The target is an M15 family metallopeptidase from Bacteroidota.

Target sequence: MKRRRFISNTICGSLAFSFAPFSMFSLSQDIDPNELIGKGSPELVGTEIKFRKEVYDAYFSMREDAKKAGILITAVSAYRSFERQKQIWERKYNRYLSQGLQPRDSIKKIIEYSTIPGTSRHHWGTDIDIVDGYHMDVPHLLAPSNFNEGKPFYKLGQWLGQHATEYGFYRTYTEDPLRKGFKPEPWHYSYKPLSVKFLENFLKIDLLKVLKAENFQGSDHFTPTWIETYRNEHILDINPELLP

Starting binder: DDFEEYLRIMDGFMNLIKYAYEEAKEELEEVESSENPDSEASKEYIADLKELMNDYASRYEKLLDARQEFARTGNSEDALDKLFQALKDVVDFF

Folding the sequences together gives this model.
């Protein structure tokens, strides 16, 4: 057995033990509201990159098949906690304030590519950011231009466009020019069989109440109208295949 | 070939950290040379960038150490545990 297969088997072995007992607990339960916003104690597999078990199984199946085409599907982000998203948000918020932008304009800039803490699909453990592990020596790994023809992730993008849906993965933020929310993200794929259910439950929370209770930098500028606009233009402005 | 592919992925994550560190360093230099580096927003952002850079440097060093031990000893249990912990620190940070 080769060393990478041994490492993969070791990772699988650890995950299989942790995962098997907990998968029975998730079969018939309502989604814990805390897990909708990246809190609670979700049942995730992995030590480095964390996934829902069903997502993990689909991801590694897709990765094995892509390798036959000379593509090393490599997730660089999957599950993300509320606190981690808050750190990302507050760093960007302070960046724009330091440039002289007002709070509202800073928020508008952030939400072009980043979510409000608690609203990220990465909180669900169903969404992944994919690069090609054979070509990671690039500046700004998650840049759309890396997926253009002649660029390091072009073949990855073509392969995912042709095959990802065979494994239940759909691109979340597409190139459709009618979209108003988050800019296109050729690296971001969502596992439809689970993420649609998470979105359905997420839409039932009183988002403004939750965000005010969290009281992170910039959150005092959210109003009912502004949050409804964000819901419609960012949360719901996604690949129609991923809508409930 | 599995060994080589794994080292390639490790090198990829090390490059991710390196580029992120350099970006933060360039941003820090830009903010410190701005017209109002002493504003409250600028002070807080500078502190955030310095903390971020320290976190990247620490994670880079841990990942490098784990990678070099893995390359030297192969798939020993200790080398694998160090490698997984170093990768976890990187992935959780992004």
């Amino acid at each position: 057995m080769k060393r990478r297969r041994f490492i993969s088997n070791t990772i699988c072995g650890s995950l299989a033990f942790s995962f098997a007992p907990f998968s029975m607990f998730s079969l018939s339960q309502d989604i814990d509201p805390n897990e909708l916003i990246g809190k609670g104690s979700p049942e995730l597999v992995g030590t480095e990159i964390k996934f829902r078990k069903e997502v993990y199984d689909a991801y590694f199946s897709m990765r094995e098949d892509a390798k036959k085409a000379g593509i090393l599907i490599t997730a660089v982000s999957a599950y993300r906690s509320f606190e981690r998203q808050k750190q990302i948000w507050e760093r960007k918020y302070n960046r724009y304030l330091s440039q002289g932008l007002q709070p509202r304009d800073s928020i508008k800039k952030i939400i072009e590519y980043s979510t409000i803490p608690g609203t990220s699909r990465h909180h669900w453990g169903t969404d992944i950011d994919i690069v090609d592990g054979y070509h990671m020596d690039v500046p700004h790994l998650l840049a759309p231009s890396n997926f253009n023809e002649g660029k390091p992730f072009y073949k990855l993008g073509q392969w995912l466009g042709q095959h990802a849906t065979e494994y239940g993965f759909y691109r979340t933020y597409t190139e459709d020019p009618l979209r108003k929310g988050f800019k296109p993200e050729p690296w971001h794929y969502s596992y439809k069989p689970l993420s649609v259910k998470f979105l359905e439950n997420f839409l039932k929370i009183d988002l403004l109440k939750v965000l005010k209770a969290e009281n992170f930098q910039g959150s005092d500028h959210f109003t009912p109208t502004w949050i409804e606009t964000y819901r419609n233009e960012h949360i719901l402005d996604i690949n129609p295949e991923l809508l409930p | 070939d599995d060994f080589e592919e794994y080292l390639r992925i490790m090198d990829g994550f090390m490059n991710l950290i390196k580029y992120a560190y350099e970006e933060a360093k360039e941003e820090l230099e830009e903010v410190e040379s701005s017209e109002n580096p002493d504003s409250e927003a600028s002070k807080e952002y500078i502190a955030d960038l310095k903390e971020l850079m320290n976190d990247y440097a620490s994670r880079y060093e841990k990942l490098l150490d784990a990678r070099q031990e893995f390359a030297r000893t192969g798939n020993s249990e200790d080398a694998l545990d160090k490698l997984f912990q170093a990768l976890k620190d990187v992935v959780d940070f992004f």

All structures and effects on binding described here are computed, not measured.

The first variant, Y45P/F94M, comes out far behind the starting design in the prediction. Binder Tyr45, on helix 2, originally lies against target Asn94, Arg95 and Ser98, while the binder's terminal Phe94 only grazes the surface. The variant cannot be placed reliably on the target. Proline removes the ring and probably disrupts the helix, though its effect is not isolated.

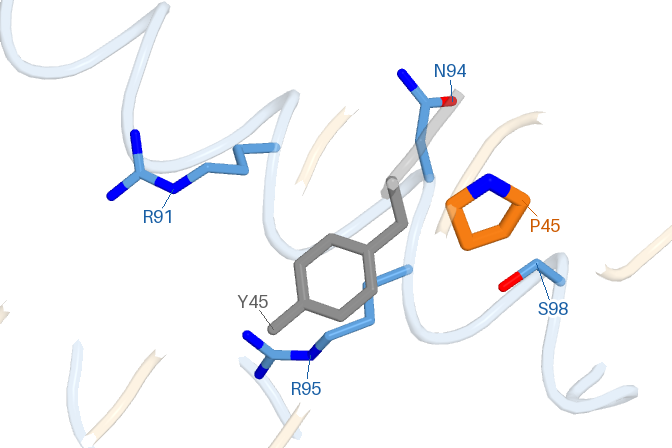
Y45P near target Arg91, Asn94, Arg95 and Ser98, with the old side chain gray, the new one orange and target residues blue. Dashes in these pictures mark polar contacts in a single prediction; only those that persist from model to model count as bonds in the text.

With G74N/V91M, predicted affinity is essentially unchanged. Binder position 74 sits in a loop and makes no lasting contact either way. On helix 3, methionine meets target Glu48 and Ile49 just as valine does, so despite a shift in pose, the longer side chain finds no new partner.

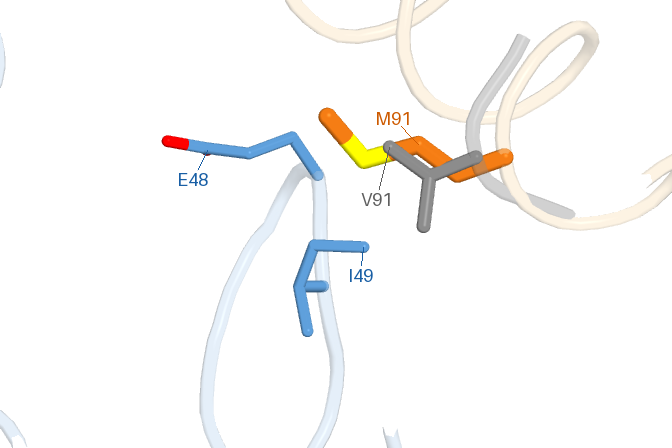
V91M beside target Glu48 and Ile49.

The modelled interface deteriorates with Y6W/Y45N, and no dependable binding pose emerges. Binder Tyr6, on helix 1, has no stable contact to lose at this stage. The likelier cause is the small, polar asparagine, which would cover less of the target helix than Tyr45, although the bulky tryptophan could also interfere.

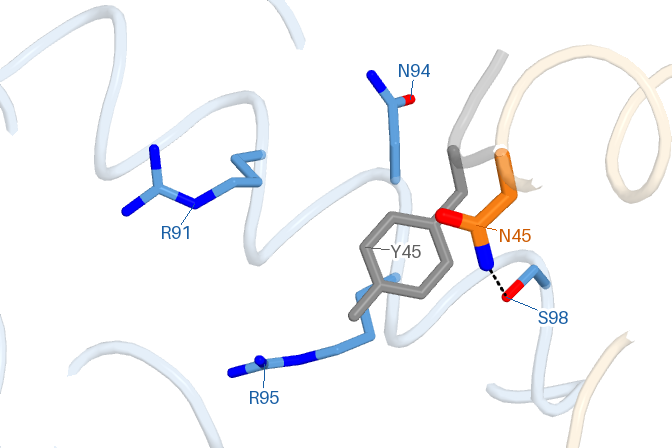
Y45N with target Arg91, Asn94, Arg95 and Ser98.

Y45W/F84L/F93L comes out level with the start in the prediction. Binder Trp45 keeps the tyrosine's partners and adds target Arg91. On helix 3, Leu84 reaches target Phe6 and Thr10 as well as Glu48, while Leu93 keeps a backbone hydrogen bond to target Arg84 but loses the packing there. The binder shifts and its Tyr19 loses a hydrogen bond to target Asp137, so gains and losses may cancel.

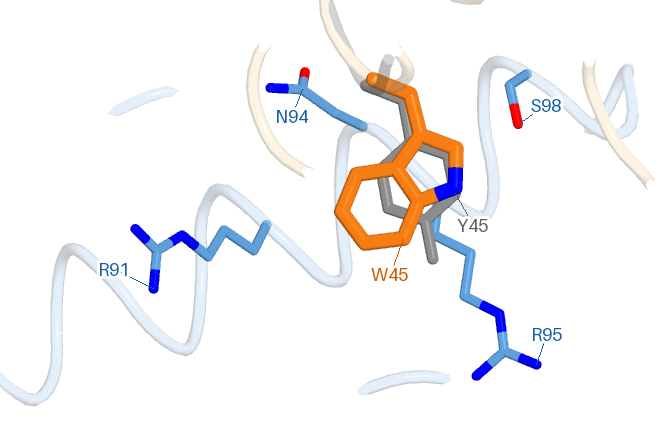
Y45W facing target Arg91, Asn94, Arg95 and Ser98.

Predicted affinity is higher for E5D/F94L. On helix 1, the shorter Asp5 preserves the salt bridge to target Lys67 and trades contact with target Tyr134 for Leu72. The pose adjusts, and binder Leu94 makes a backbone hydrogen bond to target Arg84, which the phenylalanine only brushed. Either substitution could be responsible, and both are carried forward as the best design so far.

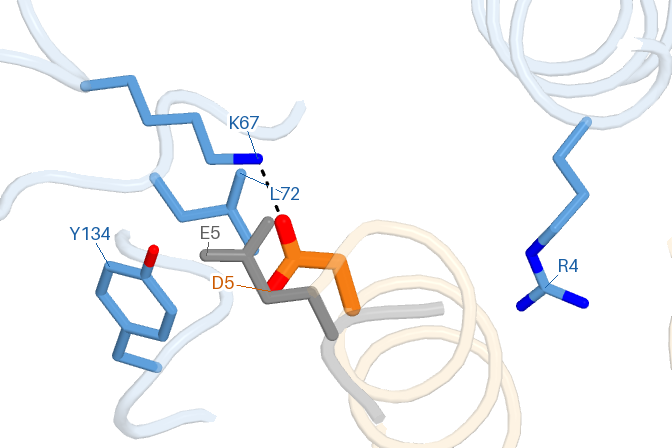
E5D among target Arg4, Lys67, Leu72 and Tyr134.

Adding R8L/E44S/L52Y makes the modelled interaction weaker. Binder Leu8 still rests on target Tyr134, and on helix 2, Tyr52 still rests on target Arg91. Binder Ser44 even turns a marginal contact with target Asn94 into a hydrogen bond. The contacts do not explain this decline.

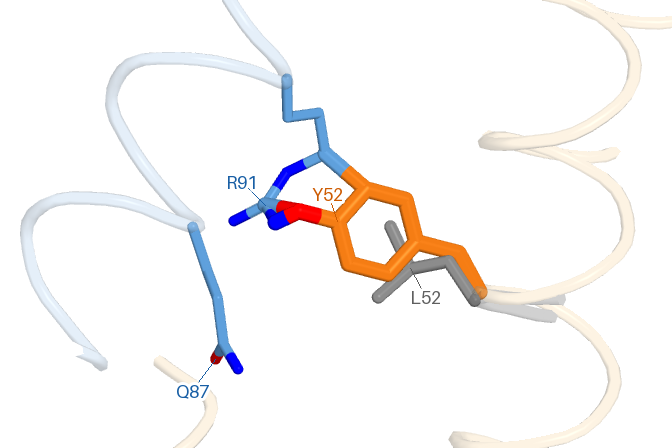
L52Y next to target Gln87 and Arg91.

F13E/L16Q, both on helix 1, comes out ahead in the prediction. Binder Gln16 keeps the leucine's contact with target Leu141 and adds hydrogen bonds to the backbone of target Met136 and Val138. An amide suits exposed loop backbone, which plausibly outweighs losing the packing of binder Phe13 on target Val76 and Met136. The pose also moves, letting binder Asp5 hydrogen bond to target Tyr134. This becomes the best design so far.

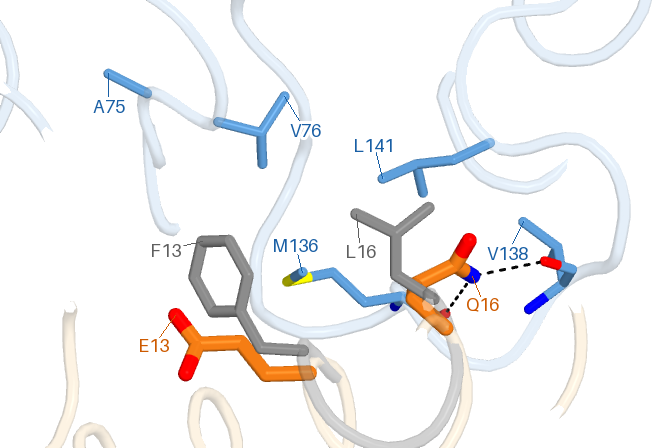
L16Q and F13E with target Val76, Met136, Val138 and Leu141.

For E13H/L94F, predicted affinity is lower. Binder His13 sits more fully against target Met136 than the glutamate does, and the terminal residue stays peripheral. The cost may lie in the accompanying rearrangement of helix 3, where binder Lys88 loses a salt bridge to target Glu48 and binder Asp89 leaves target Arg84.

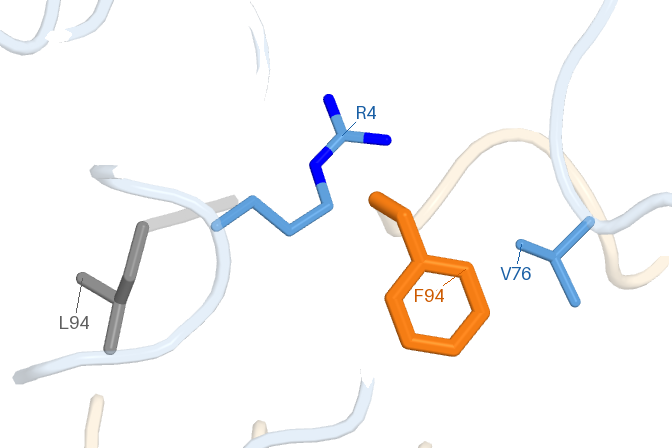
L94F with target Arg4 and Val76, the old binder overlaid on the new pose.

With E13Y/V91I/D92E, the modelled interface improves. Binder Tyr13 lies against target Met136, a favorable pairing of ring and sulfur, and binder position 91 moves from target Val76 and Leu142 to Ile11, Glu48 and Ile49. Binder position 92 gives up a salt bridge to target Arg80 but escapes the like charge of target Asp129. In the new pose, binder Phe3, Tyr6 and Ile9 gain target Phe6, Cys12 and Ile11, respectively. This hydrophobic packing may explain the gain, though no single substitution can be credited. All three join the best design so far.

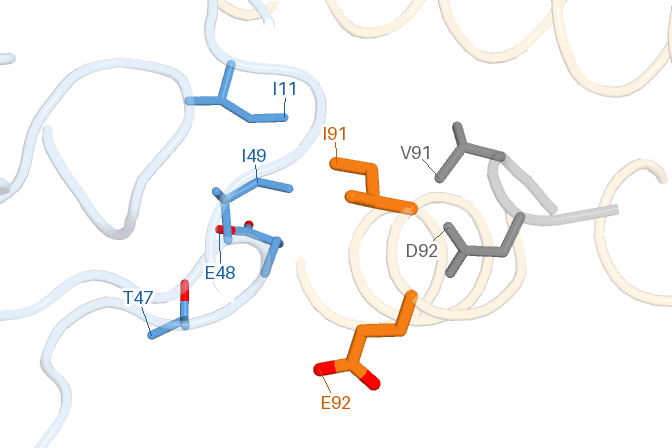
V91I and D92E near target Ile11, Thr47, Glu48 and Ile49, the old binder overlaid on the new pose.

N15K/Y45W leaves the modelled interaction about as strong as before and is not kept. On helix 1, Lys15 touches target Asp137 as the asparagine does, without forming a salt bridge. Binder Trp45 again adds target Arg91, suggesting that a larger ring fits here but offers little extra.

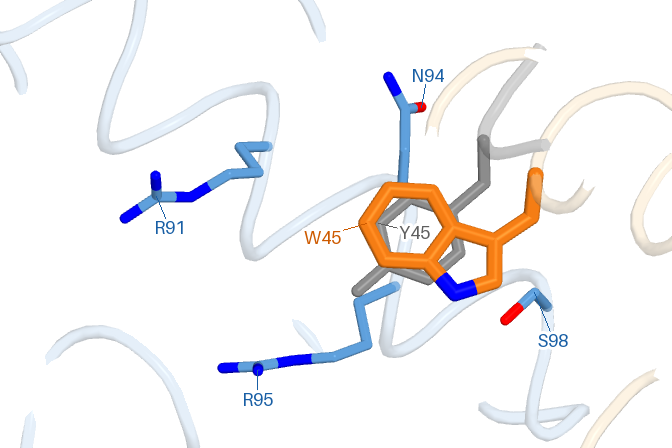
Y45W alongside target Arg91, Asn94, Arg95 and Ser98.

Predicted affinity is much lower with N15K/L87I. Binder Lys15 stays on target Asp137, but position 87 on helix 3 swaps target Ile11 for Glu48. Binder Phe3, Tyr6 and Ile9 also lose target Phe6, Cys12 and Ile11. Since the previous variant tolerates N15K, suspicion falls on isoleucine, whose branch close to the backbone may fit this cluster poorly.

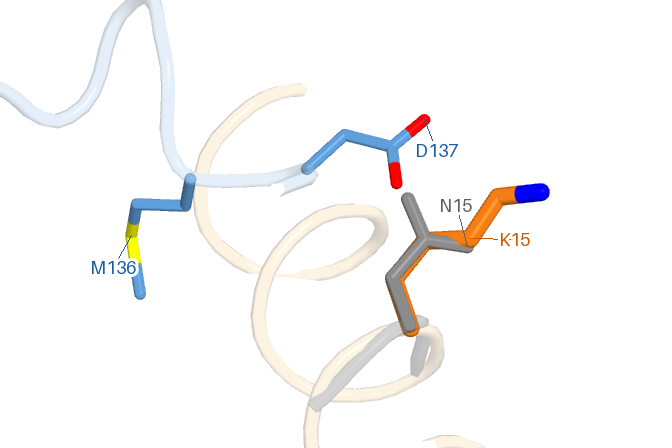
N15K beside target Met136 and Asp137.

R72A/L87I falls far behind in the prediction. Binder position 72, on helix 2, has no persistent target contact with either side chain. Binder Ile87 again leaves target Ile11 for Glu48, and the same helix 1 contacts disappear. Seeing this with a different companion substitution strengthens the case against L87I.

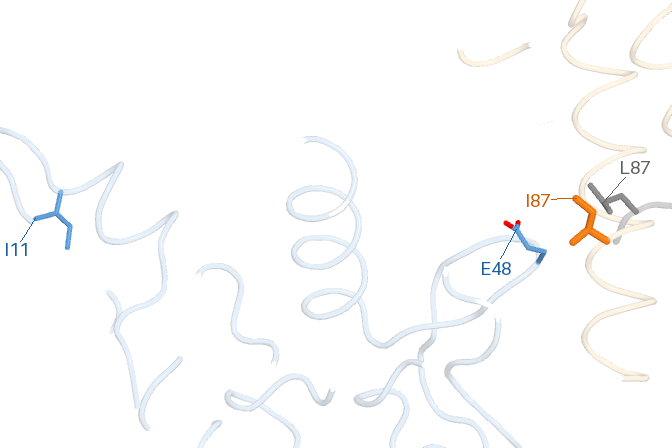
L87I with target Ile11 and Glu48.

The helix 3 pair E77D/D81T weakens the modelled interaction. Binder Asp81 forms a salt bridge with target Arg5 that neutral threonine cannot replace, and shortening binder Glu77 removes its faint contact with the same arginine. Helix 1 also loses packing on target Phe6, Ile11 and Cys12, so the charge pair may help hold this segment in place.

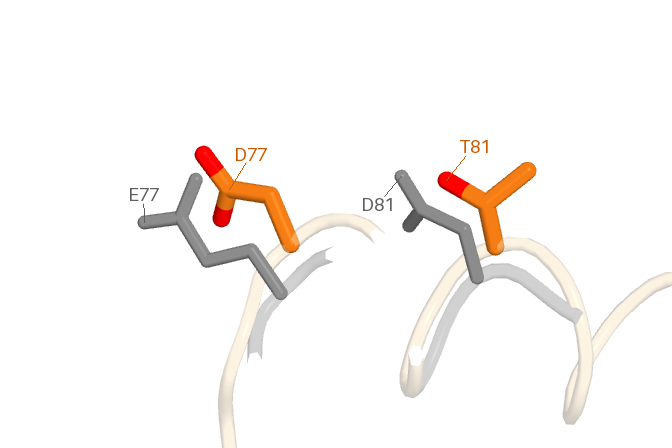
E77D and D81T, the old binder overlaid on the new pose, with no target residue near enough to draw.

Y19R/L80I lowers predicted affinity. On helix 1, Tyr19 spreads across target Asp137, Val138 and Pro139 and hydrogen bonds to the Asp137 backbone, whereas arginine packs and bonds only at Pro139. On helix 3, Ile80 retains target Phe6 but loses Arg5. Either reduction in coverage could account for the result.

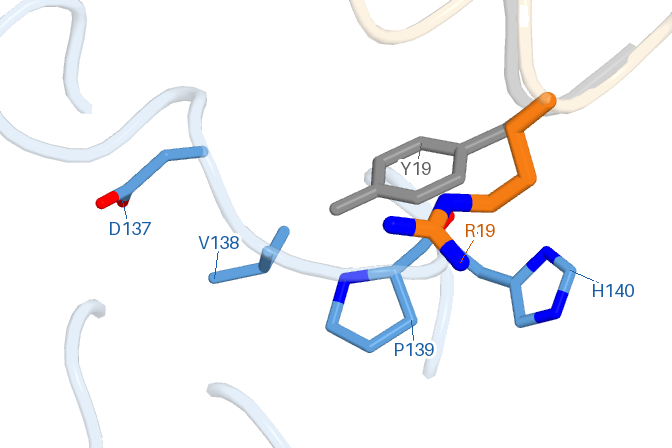
Y19R by target Asp137, Val138, Pro139 and His140.

D65A/F84Y makes no appreciable difference to predicted affinity, so the best design so far stands. Binder position 65, on helix 2, has no steady partner before or after. Binder Tyr84 keeps target Phe6 while exchanging Arg5 for Thr10, apparently an even trade.

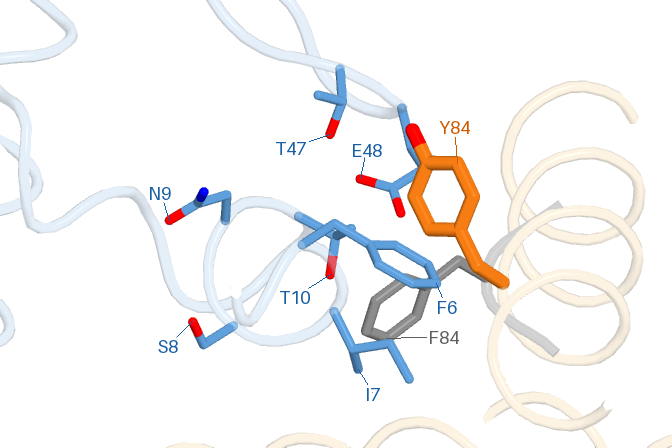
F84Y near target Phe6, Ile7, Thr10 and Glu48.

With N15K/V31I/L87I, the modelled interface deteriorates sharply. Binder Lys15 now forms a salt bridge with target Asp137, and position 31 on helix 1 still only skims target Ser98. Binder Ile87 once more abandons target Ile11, and the helix 1 packing on target Phe6, Ile11 and Cys12 goes too. The added charge pair seems unable to make up for that loss.

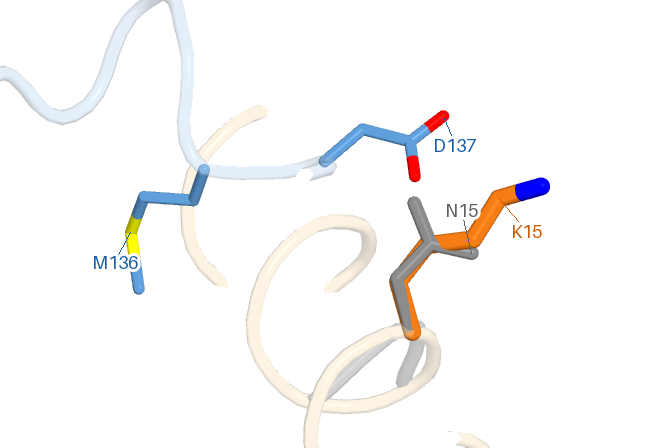
N15K with target Met136 and Asp137.

The modelled interaction gets much weaker with Y13V/E27Q/Y45S. Binder Val13 hardly reaches target Met136, and binder Ser45 keeps target Asn94 but loses Arg95 and Ser98. On helix 1, Gln27 preserves the contact with target Arg95. The pose shifts and packing on target Phe6, Ile11 and Cys12 is lost. Removing both aromatic rings is a plausible cause, though the effects cannot be separated.

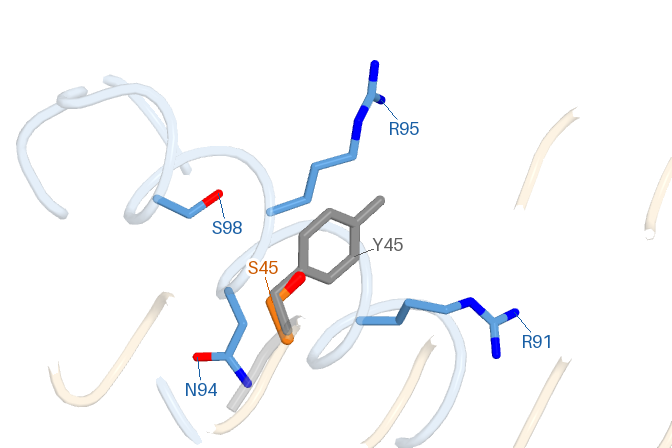
Y45S opposite target Arg91, Asn94, Arg95 and Ser98.

The best design overall is the one produced by E13Y/V91I/D92E. Relative to the start it carries E5D/F13Y/L16Q/V91I/D92E/F94L, and it comes out far ahead in the prediction, with a confidently modelled interface.

Final binder: DDFEDYLRIMDGYMNQIKYAYEEAKEELEEVESSENPDSEASKEYIADLKELMNDYASRYEKLLDARQEFARTGNSEDALDKLFQALKDVIEFL

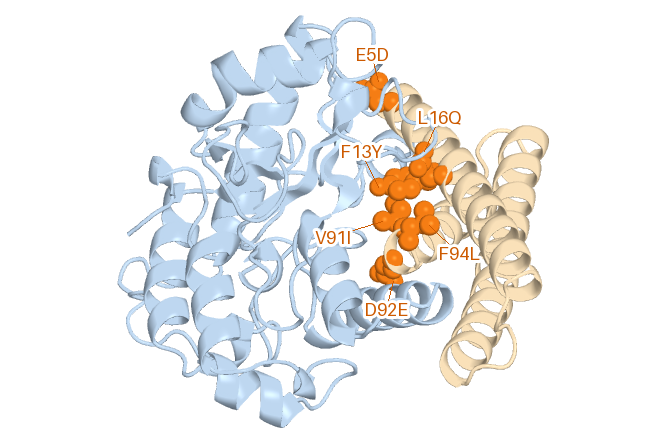
The whole final complex, with the target pale blue, the binder pale orange and side chains that differ from the start as orange spheres.

The predictions favor a binder that gathers the target's Phe6, Ile11 and Cys12 against a hydrophobic surface, here made of binder Phe3, Tyr6, Ile9, Leu80, Phe84, Leu87 and Ile91. Acidic binder residues complement it, with Asp81 pairing with target Arg5, and Asp2 and Asp5 with target Lys67. Along the target loop from Met136 to Leu141, the favored combination is tyrosine at binder positions 13 and 19 for packing, with glutamine at 16 to hydrogen bond to the backbone. Binder position 45 appears to need a large aromatic, tyrosine or tryptophan, against target Asn94, Arg95 and Ser98, while the binder's C-terminus holds target Arg84 through its backbone.

The predictions disfavor variants that put proline or a small polar residue at binder position 45, remove the acid at 81 or replace the ring at 19, though each of these is seen only alongside other substitutions. The most consistent warning concerns binder Leu87: every variant with isoleucine there has much lower predicted affinity, which suggests that this site needs leucine's shape as well as its hydrophobicity.